The starting design is a nanobody that lies across a largely helical face of its target, a Gcp-like domain-containing protein from Candidatus Levybacteria. Every structure and outcome here is a computer prediction, not a measurement.

Target sequence, possibly a single domain: MVRLTIDTTDSAQVMVGLCIDEKEDKIVQDVERGNSQKVLLLIDTLLKQNRLHPTEIDEVEVNSGPGSFTGIKVGVSLANALGFALNVPVNGGISAKPKYE

Starting binder: EVQLVESGGGLVQPGGSLRLSCTTSTSISDSTWFGWYRQAPGKQRELVASIFLPDNIYYADSMKGRFTISRDNARNTVFLEMNNLTTEDTAVYYCNALLLLPDGLAAAYWGQGTQVTVSS

The two are predicted to dock like this:
Amino acid sequence: MVRLTIDTTDSAQVMVGLCIDEKEDKIVQDVERGNSQKVLLLIDTLLKQNRLHPTEIDEVEVNSGPGSFTGIKVGVSLANALGFALNVPVNGGISAKPKYE
Amino acid sequence: EVQLVESGGGLVQPGGSLRLSCTTSTSISDSTWFGWYRQAPGKQRELVASIFLPDNIYYADSMKGRFTISRDNARNTVFLEMNNLTTEDTAVYYCNALLLLPDGLAAAYWGQGTQVTVSS
């Protein structure tokens, strides 16, 4: 069971996490401006650290808010795109919905 | 509007080779996902190969050693080189991509597919 976690709700940092059964690993990185490219690079780094391929991800979780308007859009759009490309659930469903308030 | 267009399919004899192309209508970068899938008659769509930034490459077991995925970012194109083809490789081949959008967002897209037929 491999769960990818994305949190971009803070405008000044990005968190990506990986839960493999009960083992957890994460990267938190300060960013000047978060975007999907930076988040994807962190995800790739985290997968490599755990010797996993993206196809081994079973589900995606993303913090859909509240928080930074721009940050939420980045994280949610990326999580939904990954879920669609890999055919895995996002926040337990087909896609995540942002909560801007 | 973002589009993915596959090409390079066709009829080939067993033992032959084909090179499939998937061209995007927007810039690609090392920070994206690309996958090649196929669907044979009466079967479900299956992953053949994928490339995830910048060098995370995956092949399904049955394709290892015969198929090679690669990309040319300058031409917005991802390739699938297929060698030693057999009739069991007959299928419609689809590419998909996770592409970066303006404002730092992302979205995923599928192409229309290209037919590969391996027959004597």
């Amino acid at each position: 069971m491999v769960r990818l976690t994305i949190d971009t709700t803070d405008s000044a940092q990005v968190m990506v996490g990986l839960c493999i059964d009960e083992k957890e690993d994460k990267i938190v990185q300060d960013v000047e401006r978060g975007n999907s490219q930076k988040v994807l690079l962190l995800i790739d780094t985290l997968l490599k650290q755990n010797r996993l391929h993206p196809t081994e991800i079973d589900e995606v979780e993303v913090n859909s808010g509240p928080g930074s308007f721009t940050g939420i859009k980045v994280g949610v759009s990326l999580a939904n795109a990954l879920g669609f490309a890999l055919n895995v659930p996002v926040n337990g469903g087909i896609s995540a919905k942002p909560k801007y308030e | 509007e973002v589009q993915l267009v596959e090409s390079g399919g066709g009829l080939v004899q067993p033992g032959g080779s084909l090179r499939l192309s998937c061209t995007t209508s927007t810039s690609i970068s090392d920070s994206t996902w690309f996958g090649w899938y196929r669907q044979a008659p009466g079967k479900q769509r299956e992953l053949v190969a994928s490339i995830f930034l910048p060098d995370n490459i995956y092949y399904a077991d049955s394709m290892k050693g015969r198929f090679t995925i690669s990309r040319d970012n300058a031409r917005n194109t991802v390739f699938l080189e297929m060698n030693n083809l057999t009739t069991e490789d007959t299928a419609v081949y689809y590419c998909n991509a996770l592409l970066l959008l303006p404002d730092g967002l992302a979205a995923a897209y599928w192409g229309q597919g290209t037919q590969v037929t391996v027959s004597s």

Numbering runs sequentially along each chain, without an antibody scheme. The binder's CDR3 loop covers the target's Ser36, Gln37 and the helix from Lys73 to Ala85. CDR2 meets target Leu40, Asp44, Lys48 and the stretch around Pro54, while CDR1 and the framework add further contacts. Each round edits the running best, initially this design, and is judged against it.

## Round 1

Problem: Binder Ala106 rests on target Leu78, and its backbone hydrogen-bonds to Ser77. What does p.Ala106Gly do?

Solution: It is predicted to be very harmful. The Ser77 bond survives, but the Leu78 contact goes, as do binder Gly104's bonds to target Ser36. Alanine's methyl group probably both fills space and steadies the loop.

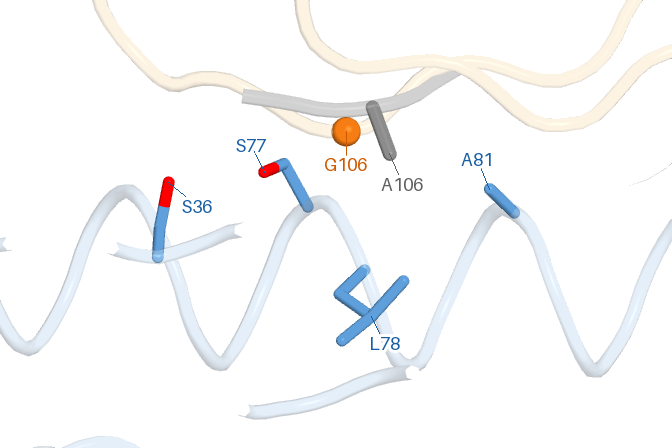
The p.Ala106Gly edit near target Ser77 and Leu78, with the old side chain gray, the new one orange and target residues blue. The close-ups each come from a single predicted structure, whose polar contacts are dashed; the description keeps to bonds found in a majority of the models.

## Round 2

Problem: Binder Pro54, in CDR2, has no steady hold on the target. How does p.Pro54Tyr fare?

Solution: The edit is predicted to be helpful and joins the running best. Tyrosine reaches target Leu41, although binder Ser31 lets go of target Gln37. Covering the greasy leucine may help, as may releasing proline's backbone constraint.

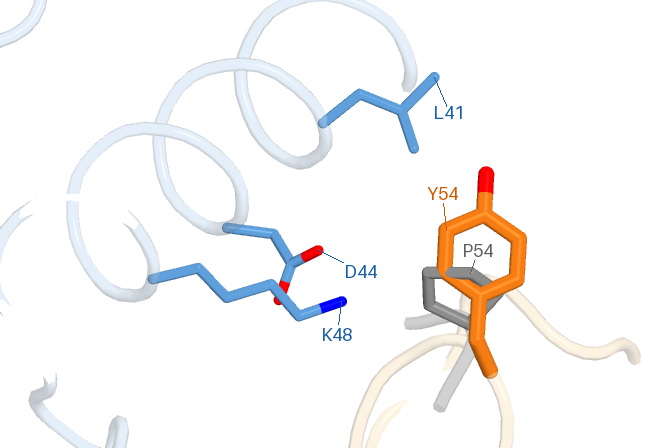
The p.Pro54Tyr edit beside target Leu41, Asp44 and Lys48.

## Round 3

Problem: Binder Ala106 touches target Ser36, Ser77 and Leu78, while binder Ala108 lies against target Ala81, Phe84 and Ala85. What follows from p.Ala106Gly/p.Ala108Lys?

Solution: Severe harm is predicted. The binder shifts to another pose, where both new residues only graze the target. Lysine seems ill suited to this nonpolar patch, but the glycine was already damaging alone.

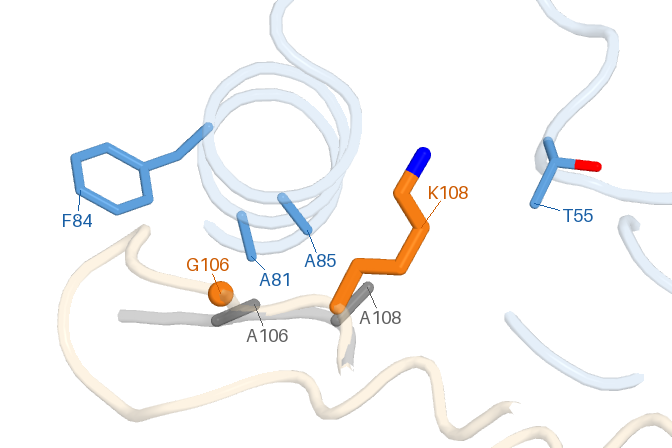
The p.Ala106Gly/p.Ala108Lys edits near target Ala81, Phe84 and Ala85, with the old binder overlaid on the new pose.

## Round 4

Problem: Binder Ala107 only brushes target Ala81. Does p.Ala107Gly matter?

Solution: It is predicted to be harmless, with no gain to keep. Glycine brushes the same residue, suggesting that this methyl group contributes little.

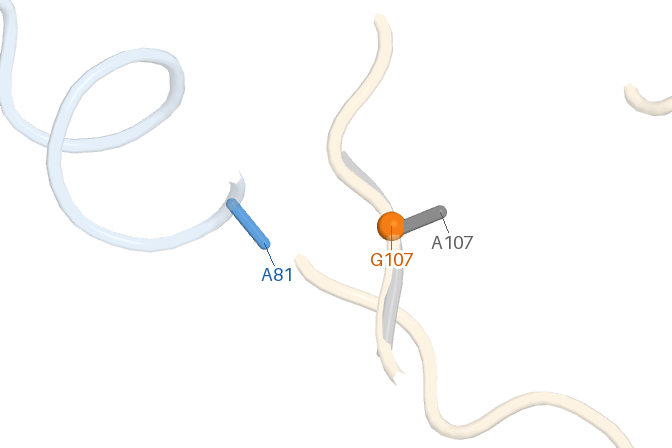
The p.Ala107Gly edit beside target Ala81.

## Round 5

Problem: Binder Tyr58 leans on target Thr55, and binder Ala108 on target Ala81, Phe84 and Ala85. What about p.Tyr58Leu/p.Ala108Val?

Solution: The pair is predicted to be very harmful. Leucine touches target His53 and Thr55, while valine loses Ala85. A branched side chain may crowd the helix, though neither edit is isolated.

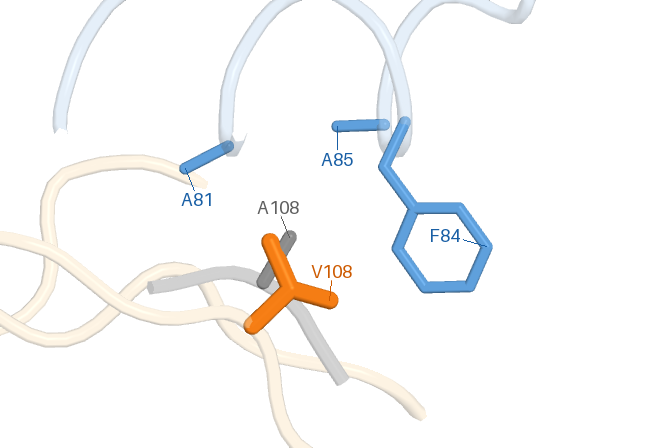
The p.Ala108Val edit against target Ala81, Phe84 and Ala85.

## Round 6

Problem: Binder Phe52 sits on target Leu40, Asp44 and Pro54, and binder Asn96 hydrogen-bonds to the backbone of target Ala85. How does p.Phe52Met/p.Asn96Val compare?

Solution: This combination is predicted to be harmful. Methionine misses target Pro54, and valine touches Ala85 but has no polar group to bond with it. Either loss could be responsible.

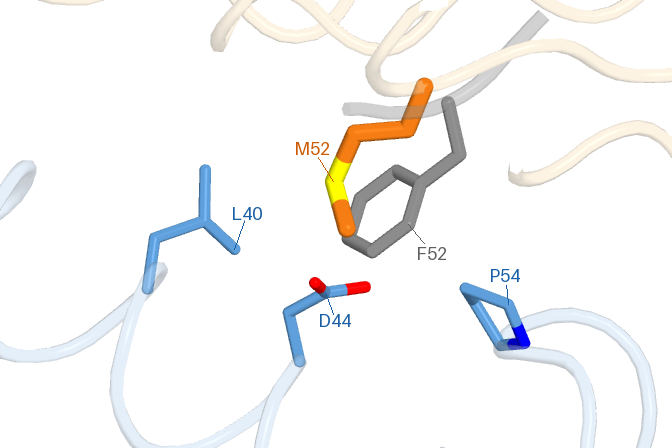
The p.Phe52Met edit among target Leu40, Asp44 and Pro54.

## Round 7

Problem: Binder Leu98 contacts target Ala81 and Leu82, and binder Ala106 nestles against target Leu78. What happens with p.Leu98Trp/p.Ala106Leu?

Solution: The change is predicted to be severely harmful. No reliable pose emerges, so there are no new contacts to interpret. Enlarging both residues may overfill the space along the helix.

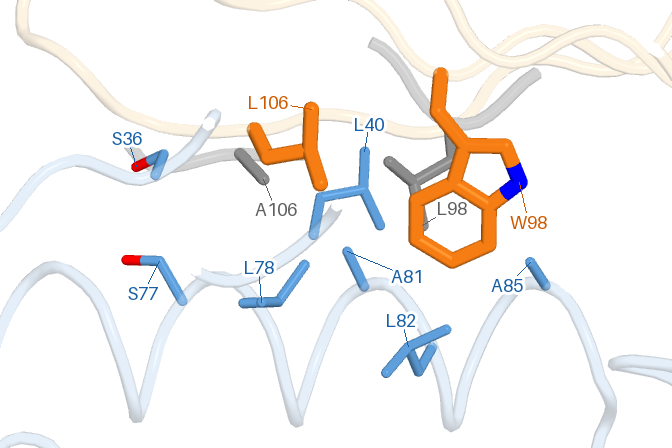
The p.Leu98Trp/p.Ala106Leu edits near target Leu78, Ala81 and Leu82.

## Round 8

Problem: Binder Phe52 spans target Leu40, Asp44 and Pro54. What does p.Phe52Met do alone?

Solution: By itself, it is predicted to be harmful. Methionine now touches target His53 and Pro54 but leaves Leu40 and Asp44. In both rounds it covers only part of the ring's footprint, suggesting that a broad, flat side chain fits better.

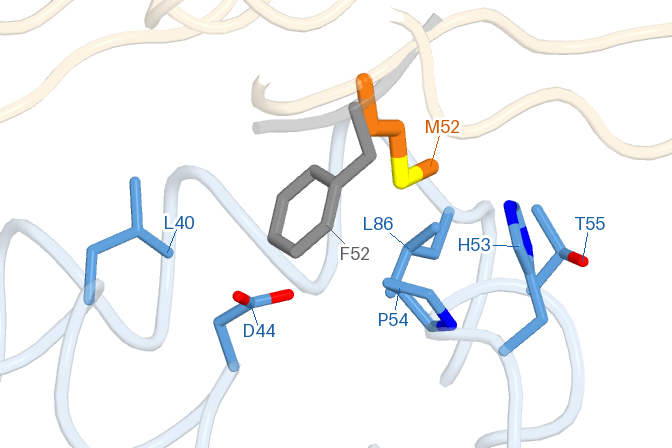
The p.Phe52Met edit near target Leu40, Asp44, His53 and Pro54.

## Round 9

Problem: Binder Tyr58 touches target Thr55, and binder Leu100 touches target Ser36 and Gln37. What comes of p.Tyr58His/p.Leu100Ile?

Solution: The pair is predicted to be harmless but no improvement, and is dropped. Histidine moves to target His53, while isoleucine keeps leucine's partners, as might be expected of a similarly sized hydrocarbon.

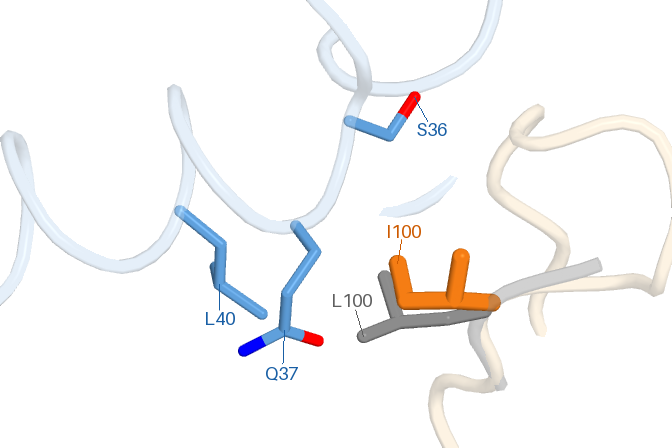
The p.Leu100Ile edit beside target Ser36, Gln37 and Leu40.

## Round 10

Problem: Binder Phe52 covers target Leu40, Asp44 and Pro54, and binder Ala106 meets target Ser36, Ser77 and Leu78. What is the effect of p.Phe52Tyr/p.Ala106Thr?

Solution: Great harm is predicted. The new hydroxyls bond to target Asp44 and Ser36, but tyrosine loses Leu40, and binder Leu100 leaves target Ser36 and Gln37. The added bonds apparently fail to repay the disturbed packing; the blame cannot be divided.

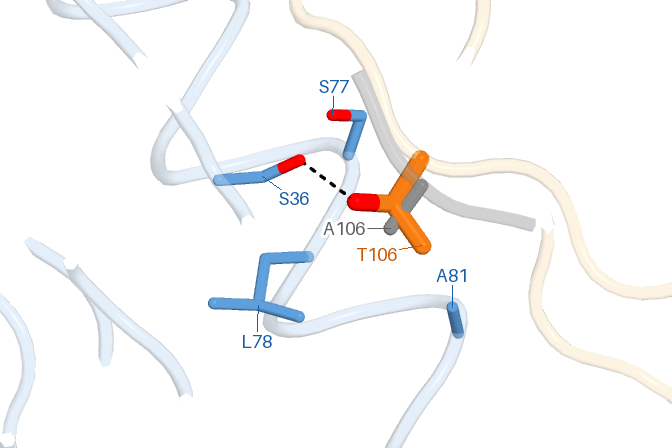
The p.Ala106Thr edit among target Ser36, Ser77, Leu78 and Ala81.

## Round 11

Problem: Binder Asn56 skims target Lys48 and His53, while binder Leu100 rests on target Ser36 and Gln37. Where does p.Asn56Arg/p.Leu100Ile lead?

Solution: The result is predicted to be neutral, so the running best stands. Isoleucine keeps the same partners. Arginine forms a salt bridge with target Asp44, lies against Lys48 and bonds to Leu52's backbone. The cost of shedding water and fixing a long side chain may cancel those gains.

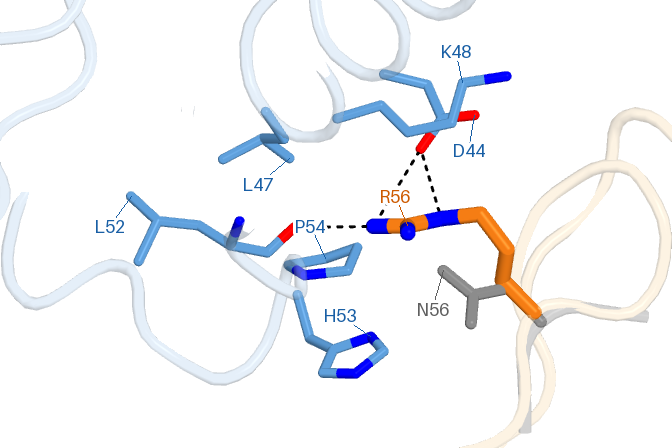
The p.Asn56Arg edit near target Asp44, Lys48 and Leu52.

## Round 12

Problem: Binder Gly104 hydrogen-bonds to target Ser36 through its backbone. How does p.Gly104Gln fare?

Solution: It is predicted to be harmful. Glutamine keeps those bonds and touches target Asn35, but binder Ala106 loses its bond to target Ser36, and binder Tyr54 leaves target Leu41. The loop may need glycine's backbone freedom.

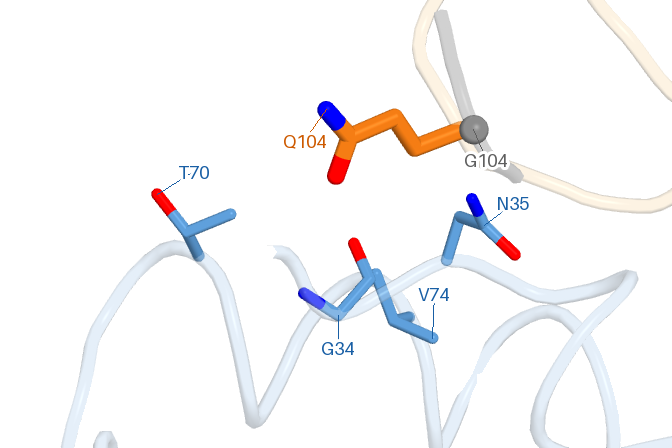
The p.Gly104Gln edit near target Gly34, Asn35, Thr70 and Val74.

## Round 13

Problem: Binder Phe34 makes no lasting target contact. What does p.Phe34Met change?

Solution: The swap is predicted to be harmless and is not retained. Methionine also stays clear of the target, and probably serves as a similar hydrophobic filler within the nanobody.

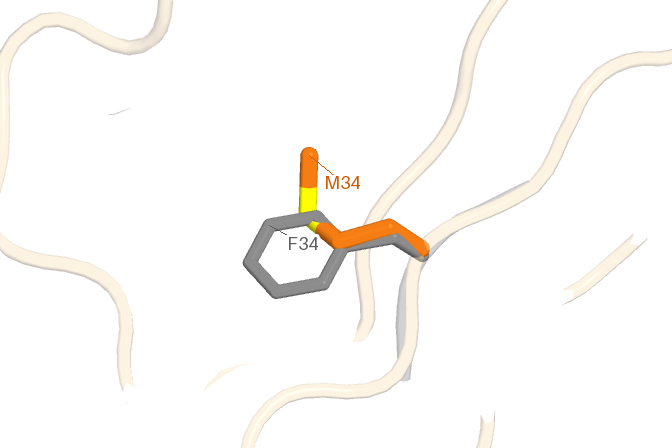
The p.Phe34Met edit, with no target residue near enough to draw.

## Round 14

Problem: Binder Ala108 faces target Ala81, Phe84 and Ala85. What does p.Ala108Tyr do?

Solution: This single edit is predicted to be very harmful. Tyrosine touches the same residues, but binder Asn96 loses its bond to target Ala85. The ring likely holds the surfaces apart, which fits the poor showing of the lysine and valine designs.

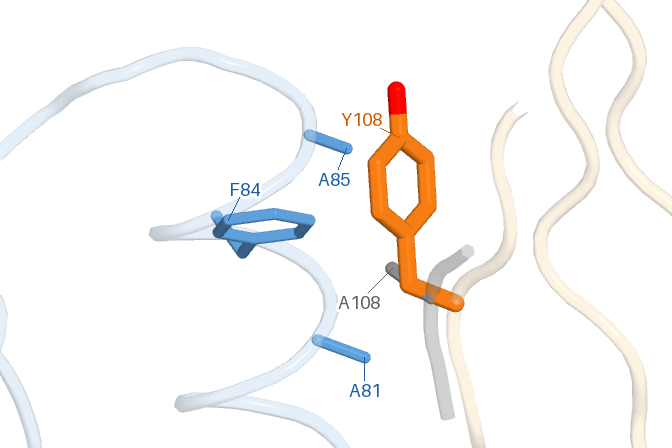
The p.Ala108Tyr edit against target Ala81, Phe84 and Ala85.

## Round 15

Problem: Binder Trp33, in CDR1, presses on target Pro54, Thr55 and Leu86. How does p.Trp33Leu compare?

Solution: Leucine is predicted to be helpful and is carried forward. It keeps target Pro54 and Leu86. Binder Phe52 now reaches target Ile43 and Leu47, and binder Ser50's backbone bonds to target His53, though binder Tyr54 leaves target Leu41. Less bulk seems to let CDR2 settle closer.

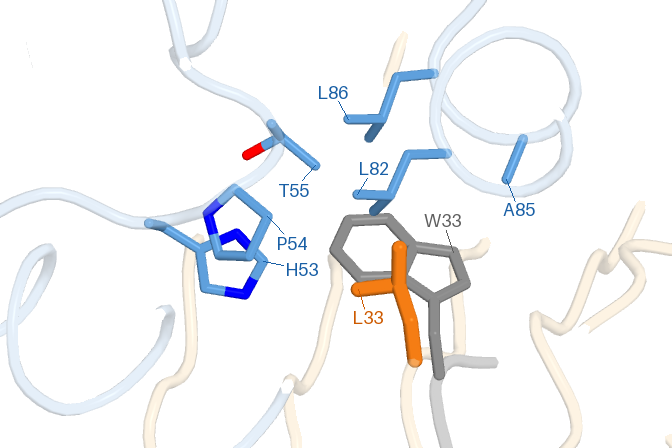
The p.Trp33Leu edit near target Pro54, Thr55 and Leu86.

## Round 16

Problem: Binder Tyr58 now touches target His53 and Glu56, and binder Leu100 touches target Ser36, Gln37 and Leu40. What follows from p.Tyr58Lys/p.Leu100Ile?

Solution: Together they are predicted to be helpful, and both enter the running best. Lysine keeps only His53, and isoleucine keeps leucine's partners, so the contacts do not explain the gain. Attraction to nearby target Glu56 is conceivable, but no salt bridge appears and neither edit is tested alone.

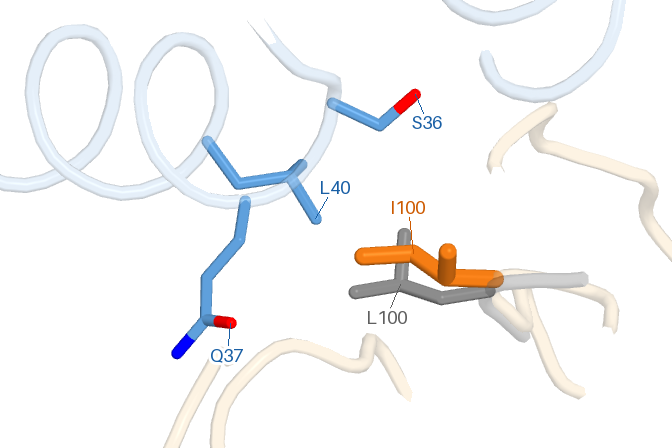
The p.Leu100Ile edit beside target Ser36, Gln37 and Leu40.

## Round 17

Problem: Binder Leu33 rests on target Pro54. What happens with p.Leu33Phe?

Solution: Phenylalanine is predicted to be harmful. It moves onto target Thr55, Ala85 and Leu86, while binder Ser50 and Asn56 lose bonds to target His53 and Leu52, respectively. Like tryptophan, this ring may prevent CDR2 from seating closely.

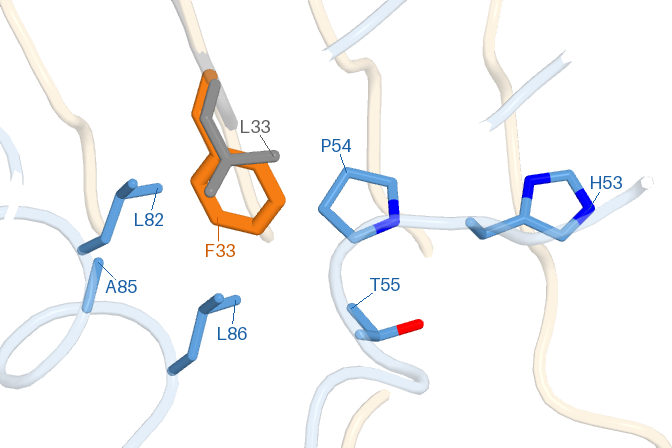
The p.Leu33Phe edit near target Pro54, Thr55, Ala85 and Leu86.

## Round 18

Problem: Binder Phe52 is surrounded by target Leu40, Ile43, Asp44, Leu47, His53 and Pro54. Binder Leu53 touches target Leu40, Leu41 and Asp44. What about p.Phe52Tyr/p.Leu53Tyr?

Solution: The pair is predicted to be harmful. Binder Tyr52 bonds to the backbone of target Leu40 but loses Ile43, Leu47 and His53, and binder Tyr53 loses target Leu40. A hydroxyl may sit badly in this mostly greasy hollow, though either edit could be the cause.

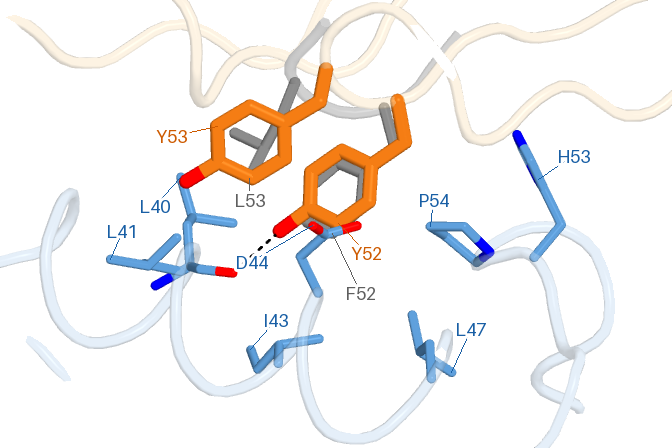
The p.Phe52Tyr/p.Leu53Tyr edits near target Leu40, Leu41, Ile43 and Leu47.

## Round 19

Problem: Binder Ser31 touches target Gln37. Does p.Ser31Val matter?

Solution: It is predicted to be harmless, with no benefit, and is left out. Valine makes no steady contact, suggesting that the Gln37 contact is dispensable.

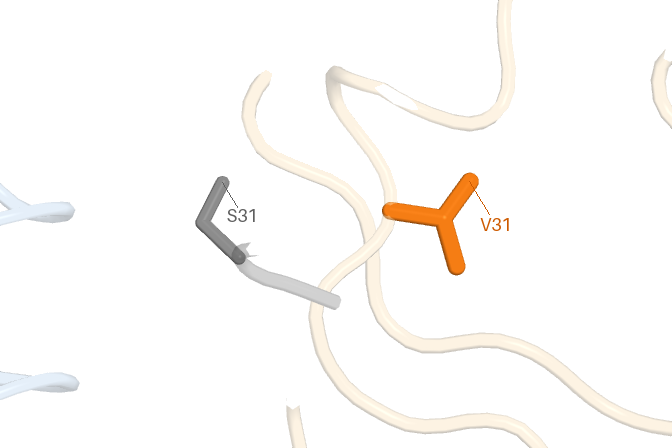
The p.Ser31Val edit, with the old binder overlaid on the new pose and no target residue near enough to draw.

## What the target favors

The overall best comes from round 16 and carries p.Trp33Leu/p.Pro54Tyr/p.Tyr58Lys/p.Leu100Ile. It is predicted to bind far better than the start, with a confidently modelled interface.

Final binder: EVQLVESGGGLVQPGGSLRLSCTTSTSISDSTLFGWYRQAPGKQRELVASIFLYDNIKYADSMKGRFTISRDNARNTVFLEMNNLTTEDTAVYYCNALLILPDGLAAAYWGQGTQVTVSS

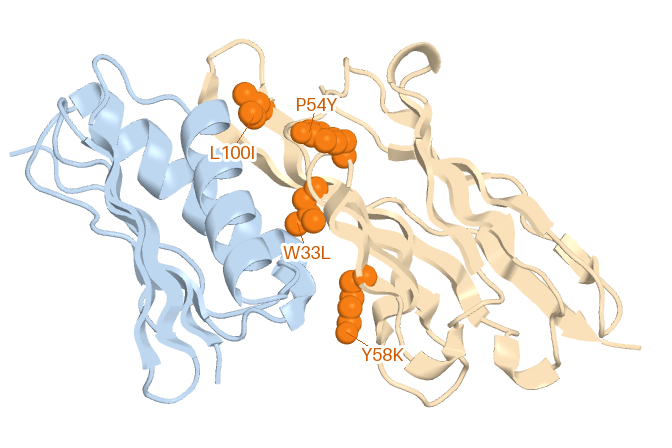
The final complex, with the target pale blue, the binder pale orange and side chains that differ from the start as orange spheres.

Along the target helix bearing Leu78, Ala81, Phe84 and Ala85, the predictions favor a close, nonpolar fit. Binder positions 106 and 108 do best as alanine, alongside Leu98 and the hydrogen bond from Asn96. Near target Ser36, they favor glycine at binder position 104 and accept leucine or isoleucine at 100.

In the hollow around target Leu40, Ile43, Leu47 and Pro54, they favor phenylalanine at binder position 52, with leucine at 53 and a nonaromatic leucine at 33. Binder Asp55 and Asn56 supply polar contacts to target Lys48 and Asp44, respectively. Binder Tyr54 and Lys58 belong to the favored design, but their roles are uncertain, and Tyr54 ends without a steady contact.

The changes to avoid are glycine at binder position 106, extra bulk against the helix, a large ring at 33, and added polar bonds that come at the expense of snug packing.